Student: What is the target, and where does the binder sit?

Tutor: It is a STAS/SEC14 domain-containing protein from Halobacillus, possibly just one domain. The site is a helical surface with an adjoining loop. All structures and binding outcomes here are computed rather than measured.

Student: The target sequence is: MFTFLSSRDASTIVIDIREKLTGHDARMLDDYIQGYFDDDQNFKVLAFVPELNGSTLEGFWEGTKVNLKRWRQFSKFAVVTERALIELGTQAADYLPGLKAQDYKPNQLEEAWNWLIED

The starting binder, a 93-residue minibinder, is: HEIEKKKKKLAILLAEFFAYQFVAFAYIFLALIAAIANDDDDDDDDDEAFDKALDKGIDKADAFMKKNWDEIDKIHNEIFKVLFEIEELEKKQ

Predicted structure:
Amino acid sequence: MFTFLSSRDASTIVIDIREKLTGHDARMLDDYIQGYFDDDQNFKVLAFVPELNGSTLEGFWEGTKVNLKRWRQFSKFAVVTERALIELGTQAADYLPGLKAQDYKPNQLEEAWNWLIED
Amino acid sequence: HEIEKKKKKLAILLAEFFAYQFVAFAYIFLALIAAIANDDDDDDDDDEAFDKALDKGIDKADAFMKKNWDEIDKIHNEIFKVLFEIEELEKKQ
């Protein structure tokens, strides 16, 4: 379940991810991006993942399709988590062209923001 | 012992799941390769041709995922079940 949080930066979407990722969450993210960004605007994401109980297959696949279609817009992705599996996913995402991805521990939040604001 | 046994089960499930994802992504990859191979036009249309090829590839990948949905969903749910069992056991250590 996605919850959208206040952001320090207009180009950065801040989300808190808890419980289970669903197809509804993927559609909410896509609608949020469409409402705040033009199709040619880049955006960044800061995601807090304190408690993730998995996803539905629909959530996984619809989310994957959204990411693939918006790959040009998606410039930086910072994840704040203690979960090793999510850290591996972030490292894999960093190999995508045009996307930079970093994972951070909860006590490194200011480092995450400093990185997101950098050019 | 019990954690190690569950980690081996998780590895098998991940391999099965990623085998399905490999095929789905192959449709996307082949569509993009075909677009590059047929690209002999001016550079002004490259982004549009790439996006069109990407959309075609995603549509084929989607059809593959939906054809195999019940099996992929079963594997996907079992992955999270086993993952959470491992995490609970590790908290008790």
């Amino acid at each position: 379940m996605f919850t959208f949080l206040s952001s320090r930066d207009a180009s950065t979407i801040v989300i808190d991810i808890r419980e289970k990722l669903t197809g509804h969450d993927a559609r909410m993210l896509d609608d949020y991006i469409q409402g705040y960004f033009d199709d040619d605007q880049n955006f960044k994401v800061l995601a807090f993942v304190p408690e993730l109980n998995g996803s539905t297959l629909e959530g996984f696949w619809e989310g994957t399709k959204v990411n693939l279609k918006r790959w040009r817009q998606f410039s930086k992705f910072a994840v704040v988590t203690e979960r090793a599996l999510i850290e591996l996913g972030t490292q894999a995402a960093d190999y995508l062209p045009g996307l930079k991805a970093q994972d951070y521990k909860p006590n490194q939040l200011e480092e995450a923001w400093n990185w997101l604001i950098e050019d | 012992h019990e954690i190690e046994k569950k980690k081996k089960k998780l590895a098998i499930l991940l391999a099965e799941f990623f085998a399905y994802q490999f095929v789905a992504f192959a449709y996307i990859f082949l569509a993009l390769i075909a677009a590059i191979a047929n690209d002999d036009d001016d550079d002004d249309d490259d982004d549009e041709a790439f996006d069109k090829a990407l959309d075609k590839g995603i549509d084929k990948a989607d059809a593959f995922m939906k054809k195999n949905w019940d099996e992929i969903d079963k594997i996907h749910n079992e992955i999270f079940k086993v993952l959470f069992e491992i995490e609970e056991l590790e908290k008790k250590q």

How do they meet?

Tutor: Both binder helices cover a hydrophobic strip formed by target Leu57, Phe60, Trp61, Leu68 and Trp71. The second also runs along the target loop around Gly54 and forms salt bridges with target Lys65, Arg72 and Arg83. Each step makes substitutions in the best binder so far, the parent sequence, and is compared with it.

Student: What does p.Asp47Asn/p.Ile72Met do?

Tutor: It is predicted to leave binding about the same. Asn47 lacks the charge for aspartate's salt bridge with target Arg72, and Met72 only grazes target Leu57, where isoleucine rested. Both contacts may be dispensable here. The parent sequence stays.

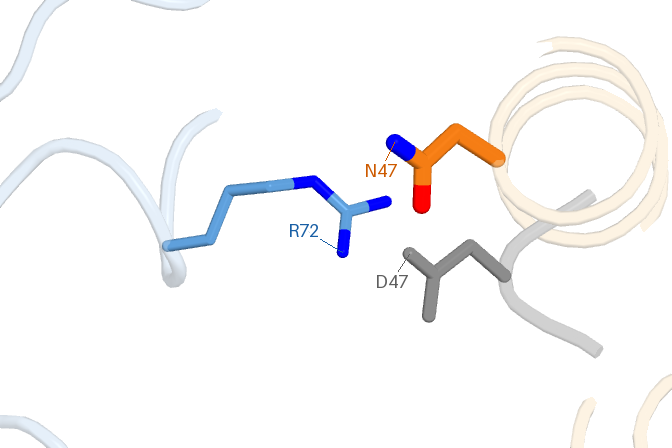
Binder p.Asp47Asn beside target Arg72, with the old side chain gray, the new one orange and target residues blue. These views use one predicted model apiece and draw its polar contacts as dashes; some don't hold up in repeat predictions, and the text doesn't count them.

Student: And p.Asp73Glu/p.Phe80Trp?

Tutor: This pair is predicted to improve binding and becomes the parent sequence. Glu73 still lies against target Leu57. Trp80 keeps phenylalanine's contact with target Gly54 and adds a hydrogen bond to Ser55. Tryptophan's ring NH, which phenylalanine lacks, plausibly suits this polar loop, though the two substitutions are not separated.

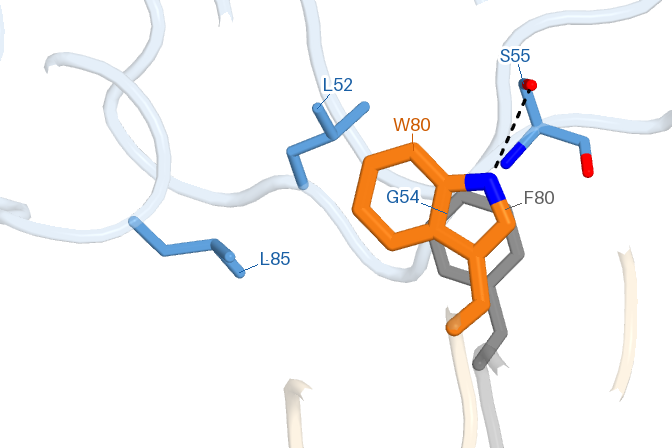
Binder p.Phe80Trp with target Leu52, Gly54, Ser55 and Leu85.

Student: What about p.Phe17Tyr/p.Asp55Ser?

Tutor: Little change in binding is expected, so neither is kept. Tyr17, in the first helix, loosens phenylalanine's hold on target Leu57 and Phe60, and Ser55 loses a marginal contact with target Lys69. A new hydrogen bond from binder His76 to the target's Thr56 backbone may compensate.

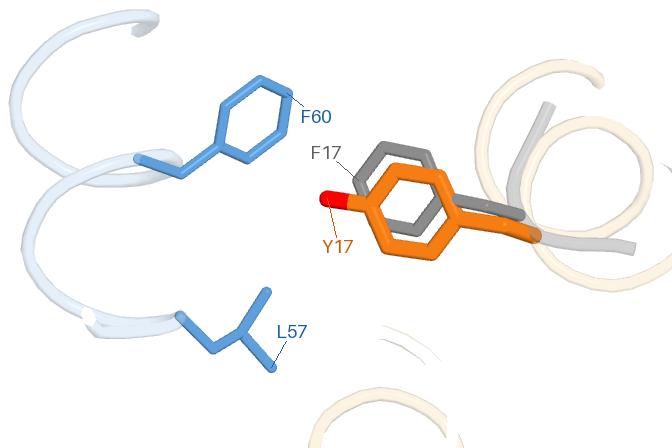
Binder p.Phe17Tyr with target Leu57 and Phe60.

Student: How does p.Phe25Ile/p.Asp62Tyr fare?

Tutor: It is predicted to impair binding severely, and the binder cannot be placed reliably. In the parent sequence, Phe25 covers target Leu68, while Asp62 hydrogen-bonds to target Trp61 and pairs with Lys65. Losing either the ring's reach or the acid's charge could be responsible.

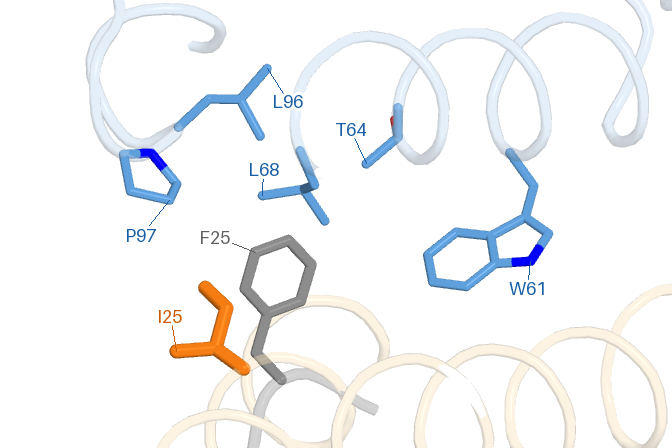
Binder p.Phe25Ile overlaid on the earlier pose, near target Trp61, Thr64 and Leu68.

Student: Next is p.Asp55His/p.Phe84Tyr.

Tutor: That is expected to hurt. His55 remains marginal to target Lys69, but Tyr84 loses phenylalanine's contacts with target Asn53, Gly54 and Leu85, perhaps because the hydroxyl fits poorly. Farther away, binder Phe50 leaves target Trp71.

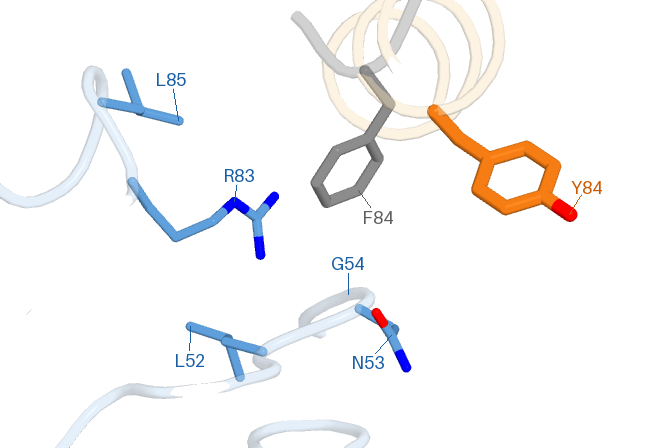
Binder p.Phe84Tyr near target Asn53, Gly54 and Leu85.

Student: What happens with p.Asp55Gln/p.Glu73Leu?

Tutor: It is expected to hurt badly, leaving no dependable model of the complex. Asp55 hardly reached the target, and leucine might seem a natural replacement for Glu73 beside target Leu57. The old contacts do not explain this result.

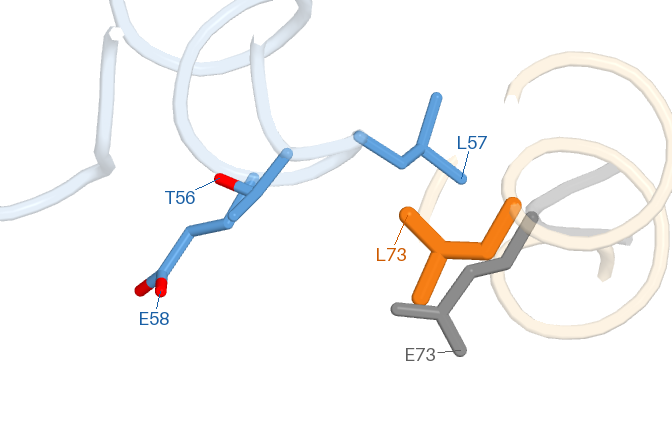
Binder p.Glu73Leu overlaid on the earlier pose, near target Thr56, Leu57 and Glu58.

Student: And p.Leu32Ile/p.Phe84Leu?

Tutor: These are predicted to improve binding, and both join the parent sequence. Position 32 has no lasting target contact before or after. Leu84 keeps only target Asn53, while binder Trp80 now reaches target Leu52 and Asn53. The smaller neighbor may let tryptophan settle against the loop, although Ile32 could contribute indirectly.

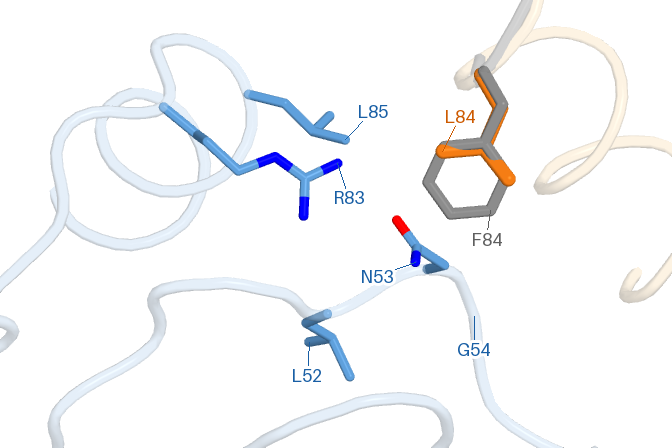
Binder p.Phe84Leu near target Leu52, Asn53, Gly54 and Leu85.

Student: What follows from p.Phe50Tyr/p.Glu87Arg?

Tutor: The pair is predicted to impair binding greatly. Tyr50 adds a hydrogen bond to target Trp71 and touches Arg72. Arg87 exchanges glutamate's salt bridge with target Arg83 for one with Glu51, and bonds to the Leu52 backbone. However, binder Trp80 loses its bond to target Ser55, and both it and Leu84 leave target Asn53. That disturbed fit may outweigh the new bonds.

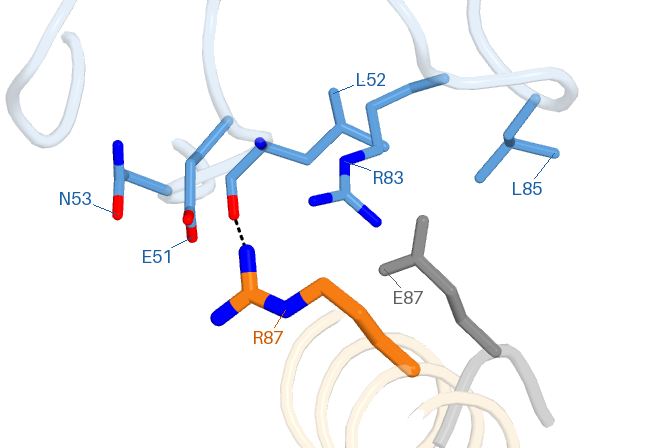
Binder p.Glu87Arg with target Glu51, Leu52 and Arg83.

Student: How about p.Phe17Ile/p.Ile28Gly/p.Leu84Ala?

Tutor: Together they are expected to hurt severely, and the binder's placement becomes uncertain. Every side chain shrinks: Phe17 covered target Leu57 and Phe60, Ile28 brushed Leu68, and Leu84 met Asn53. Lost packing is a plausible cause, and glycine may also destabilize the first helix.

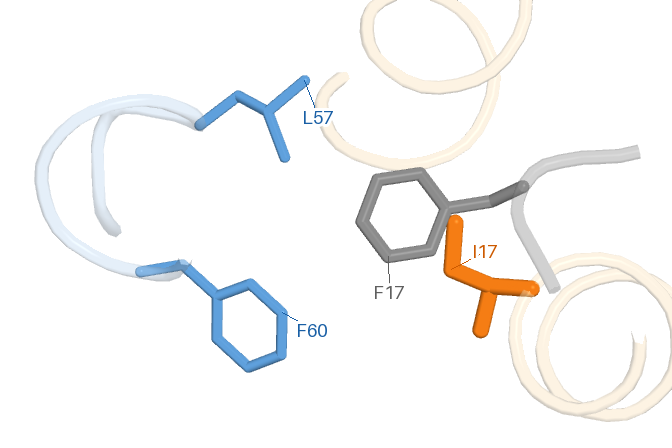
Binder p.Phe17Ile with target Leu57 and Phe60.

Student: And p.Ala61Asp/p.Glu73Leu/p.His76Asn?

Tutor: This set is predicted to impair binding sharply, with no trustworthy arrangement emerging. Asp61 puts a charge where alanine met target Trp61. Asn76 replaces a histidine that bonded to target Ser55 and lay against Leu57 and Phe60. Leu73 again removes the glutamate beside target Leu57. Any of them could be at fault.

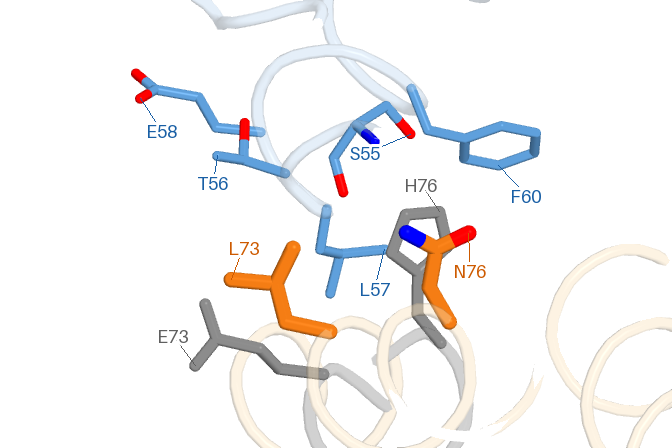
Binder p.His76Asn/p.Glu73Leu overlaid on the earlier pose, near target Ser55, Leu57 and Phe60.

Student: What does p.Gln21Met/p.Phe50Leu give?

Tutor: It is expected to hurt. Met21, in the first helix, touches target Phe60 as glutamine did, but Leu50 gives up target Trp71 and only skims Arg72. Losing that contact between aromatic rings may matter. Binder Phe17 also leaves target Leu57, and Trp80 loses its bond to target Ser55.

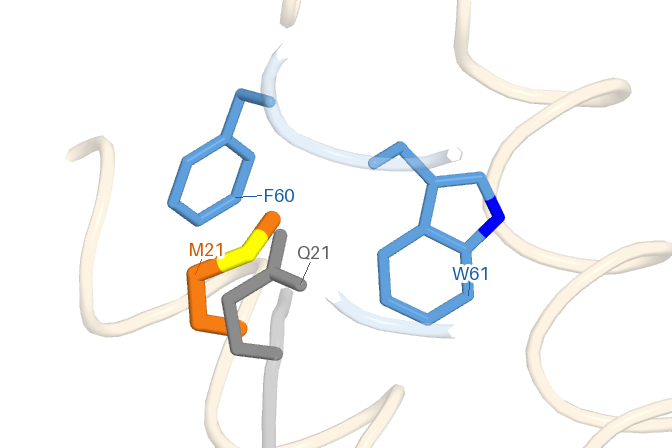
Binder p.Gln21Met with target Phe60 and Trp61.

Student: Then p.Phe50Trp/p.Leu84Ile?

Tutor: These are predicted to impair binding. Trp50 lies against target Arg72 instead of Trp71, so a larger ring does not seem to substitute for phenylalanine. Ile84 retains target Asn53, but binder His76 and Trp80 each lose a hydrogen bond to target Ser55.

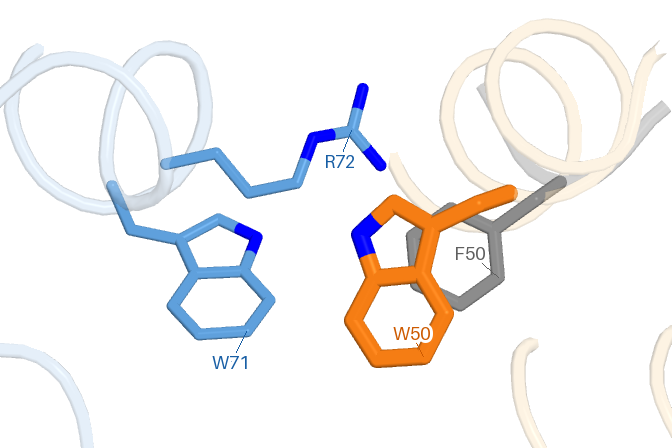
Binder p.Phe50Trp with target Trp71 and Arg72.

Student: What of p.Gln21Met/p.Phe29Asp/p.Ile72Met?

Tutor: The combination is expected to help and becomes the parent sequence. Met21 now spans target Phe60 and Trp61, where a flexible, nonpolar chain plausibly fits better than glutamine. Position 29 stays off the interface, Met72 eases away from target Leu57, and binder Trp80 gains packing against target Ser55 and Leu85. No substitution earns sole credit, but Met21's presence here suggests Leu50 was the earlier liability.

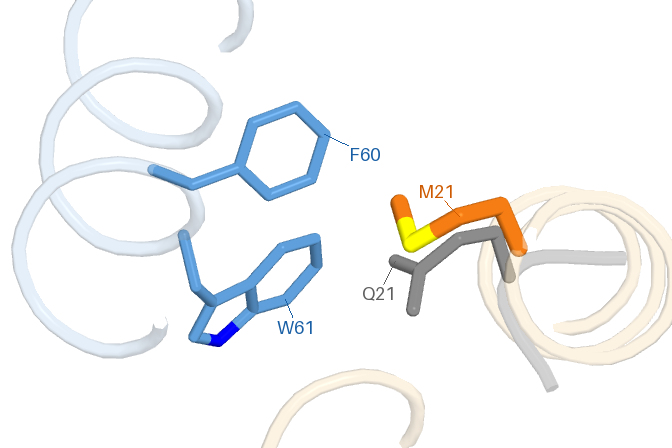
Binder p.Gln21Met beside target Phe60 and Trp61.

Student: How does p.Asp39Pro/p.Ile58Asn compare?

Tutor: It is expected to hurt considerably. Position 39, in the binder's loop, stays clear of the target. Ile58 rested against target Lys65 and Lys69, whose long carbon chains offer nonpolar surface, and Asn58 holds neither. Binder Asp47 and Asp51 also lose their salt bridges with target Arg72.

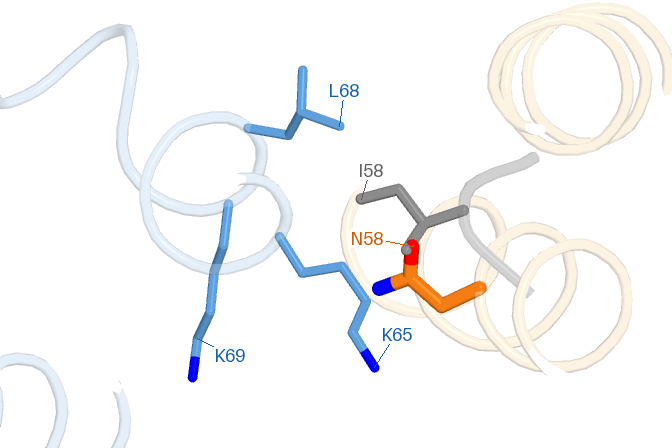
Binder p.Ile58Asn near target Lys65, Leu68 and Lys69.

Student: And p.Phe50Tyr/p.Ala61Leu?

Tutor: They are predicted to impair binding greatly. Tyr50 shifts from target Trp71 to Arg72. Leu61 still meets target Trp61, but its bulk may push the surfaces apart, consistent with binder Phe25 losing target Thr64.

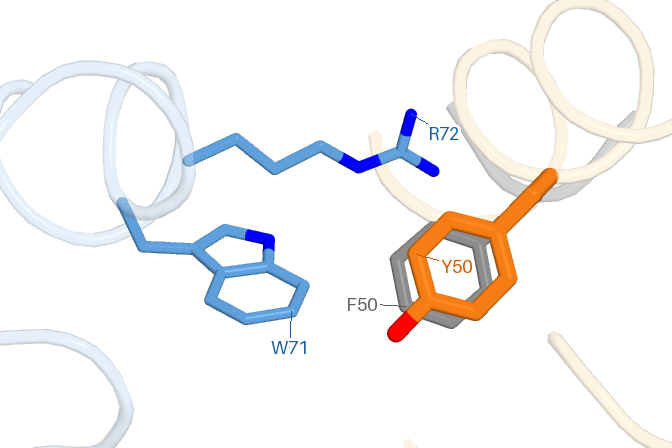
Binder p.Phe50Tyr with target Trp71 and Arg72.

Student: What about p.Asp55Ala/p.Ile58Asn/p.Glu88Ala?

Tutor: That is expected to hurt. The replaced acids had little or no target contact, while Asn58 again abandons target Lys65 and Lys69. The bridges to target Arg72 disappear once more, as does Phe50's contact with target Trp71. The repeated pattern suggests Ile58 helps seat this end of the helix.

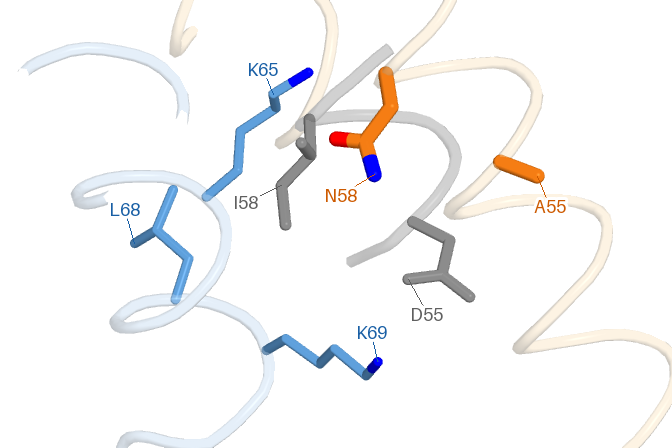
Binder p.Ile58Asn/p.Asp55Ala near target Lys65, Leu68 and Lys69.

Student: And p.Ile28Trp/p.Leu84Phe?

Tutor: This pair is predicted to impair binding. Where isoleucine only brushed target Leu68, Trp28 bonds to its backbone and lies against Leu68, Trp71 and Pro97. Phe84 regains target Gly54 and Leu85. Yet the bridges to target Arg72 break and binder Trp80 leaves target Asn53, so the added bulk may displace more useful contacts.

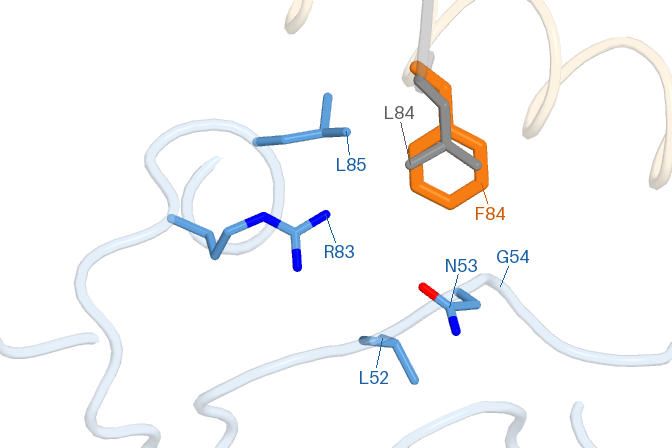
Binder p.Leu84Phe near target Asn53, Gly54 and Leu85.

Student: Which design comes out best?

Tutor: The one carrying p.Gln21Met/p.Phe29Asp/p.Leu32Ile/p.Ile72Met/p.Asp73Glu/p.Phe80Trp/p.Phe84Leu. It is predicted to bind far better than the starting binder, with a confidently modelled interface.

Its sequence is: HEIEKKKKKLAILLAEFFAYMFVAFAYIDLAIIAAIANDDDDDDDDDEAFDKALDKGIDKADAFMKKNWDEMEKIHNEIWKVLLEIEELEKKQ

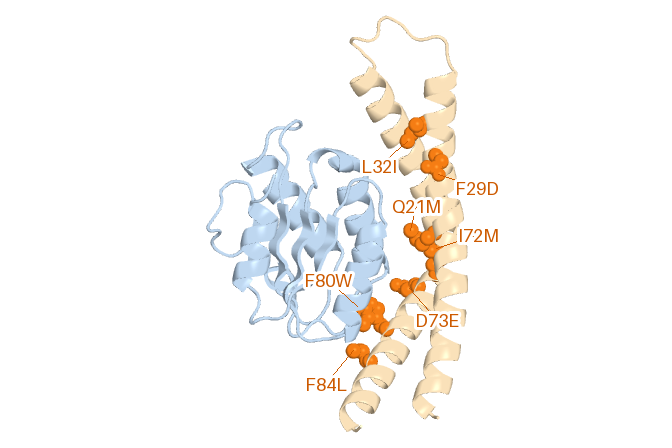
The final complex, with the target pale blue, the binder pale orange and side chains that differ from the start as orange spheres.

Student: So what does this target want from a binder?

Tutor: The predictions favor fitted, nonpolar cover for its hydrophobic strip: binder Phe17, Met21, Phe25, Met65 and Trp69 across target Leu57, Phe60, Trp61 and Leu68, little Ala61 against Trp61, and Phe50 against Trp71. Binder Ile58 supplies a nonpolar partner for the target's lysine chains.

At the target loop, they favor rings that can hydrogen-bond to Ser55, namely binder His76 and Trp80, with the more modest Leu84 alongside. The target's basic residues are met by acids: binder Asp47 and Asp51 at Arg72, Asp62 at Lys65, and Glu87 at Arg83.

The predictions disfavor replacing binder Phe50 or Ala61, putting asparagine at 58 or leucine at 73, and reversing the charge at 87, although each was tried only alongside other substitutions. Above all, avoid adding contacts at the expense of the fit around target Ser55 or the salt bridges to Arg72.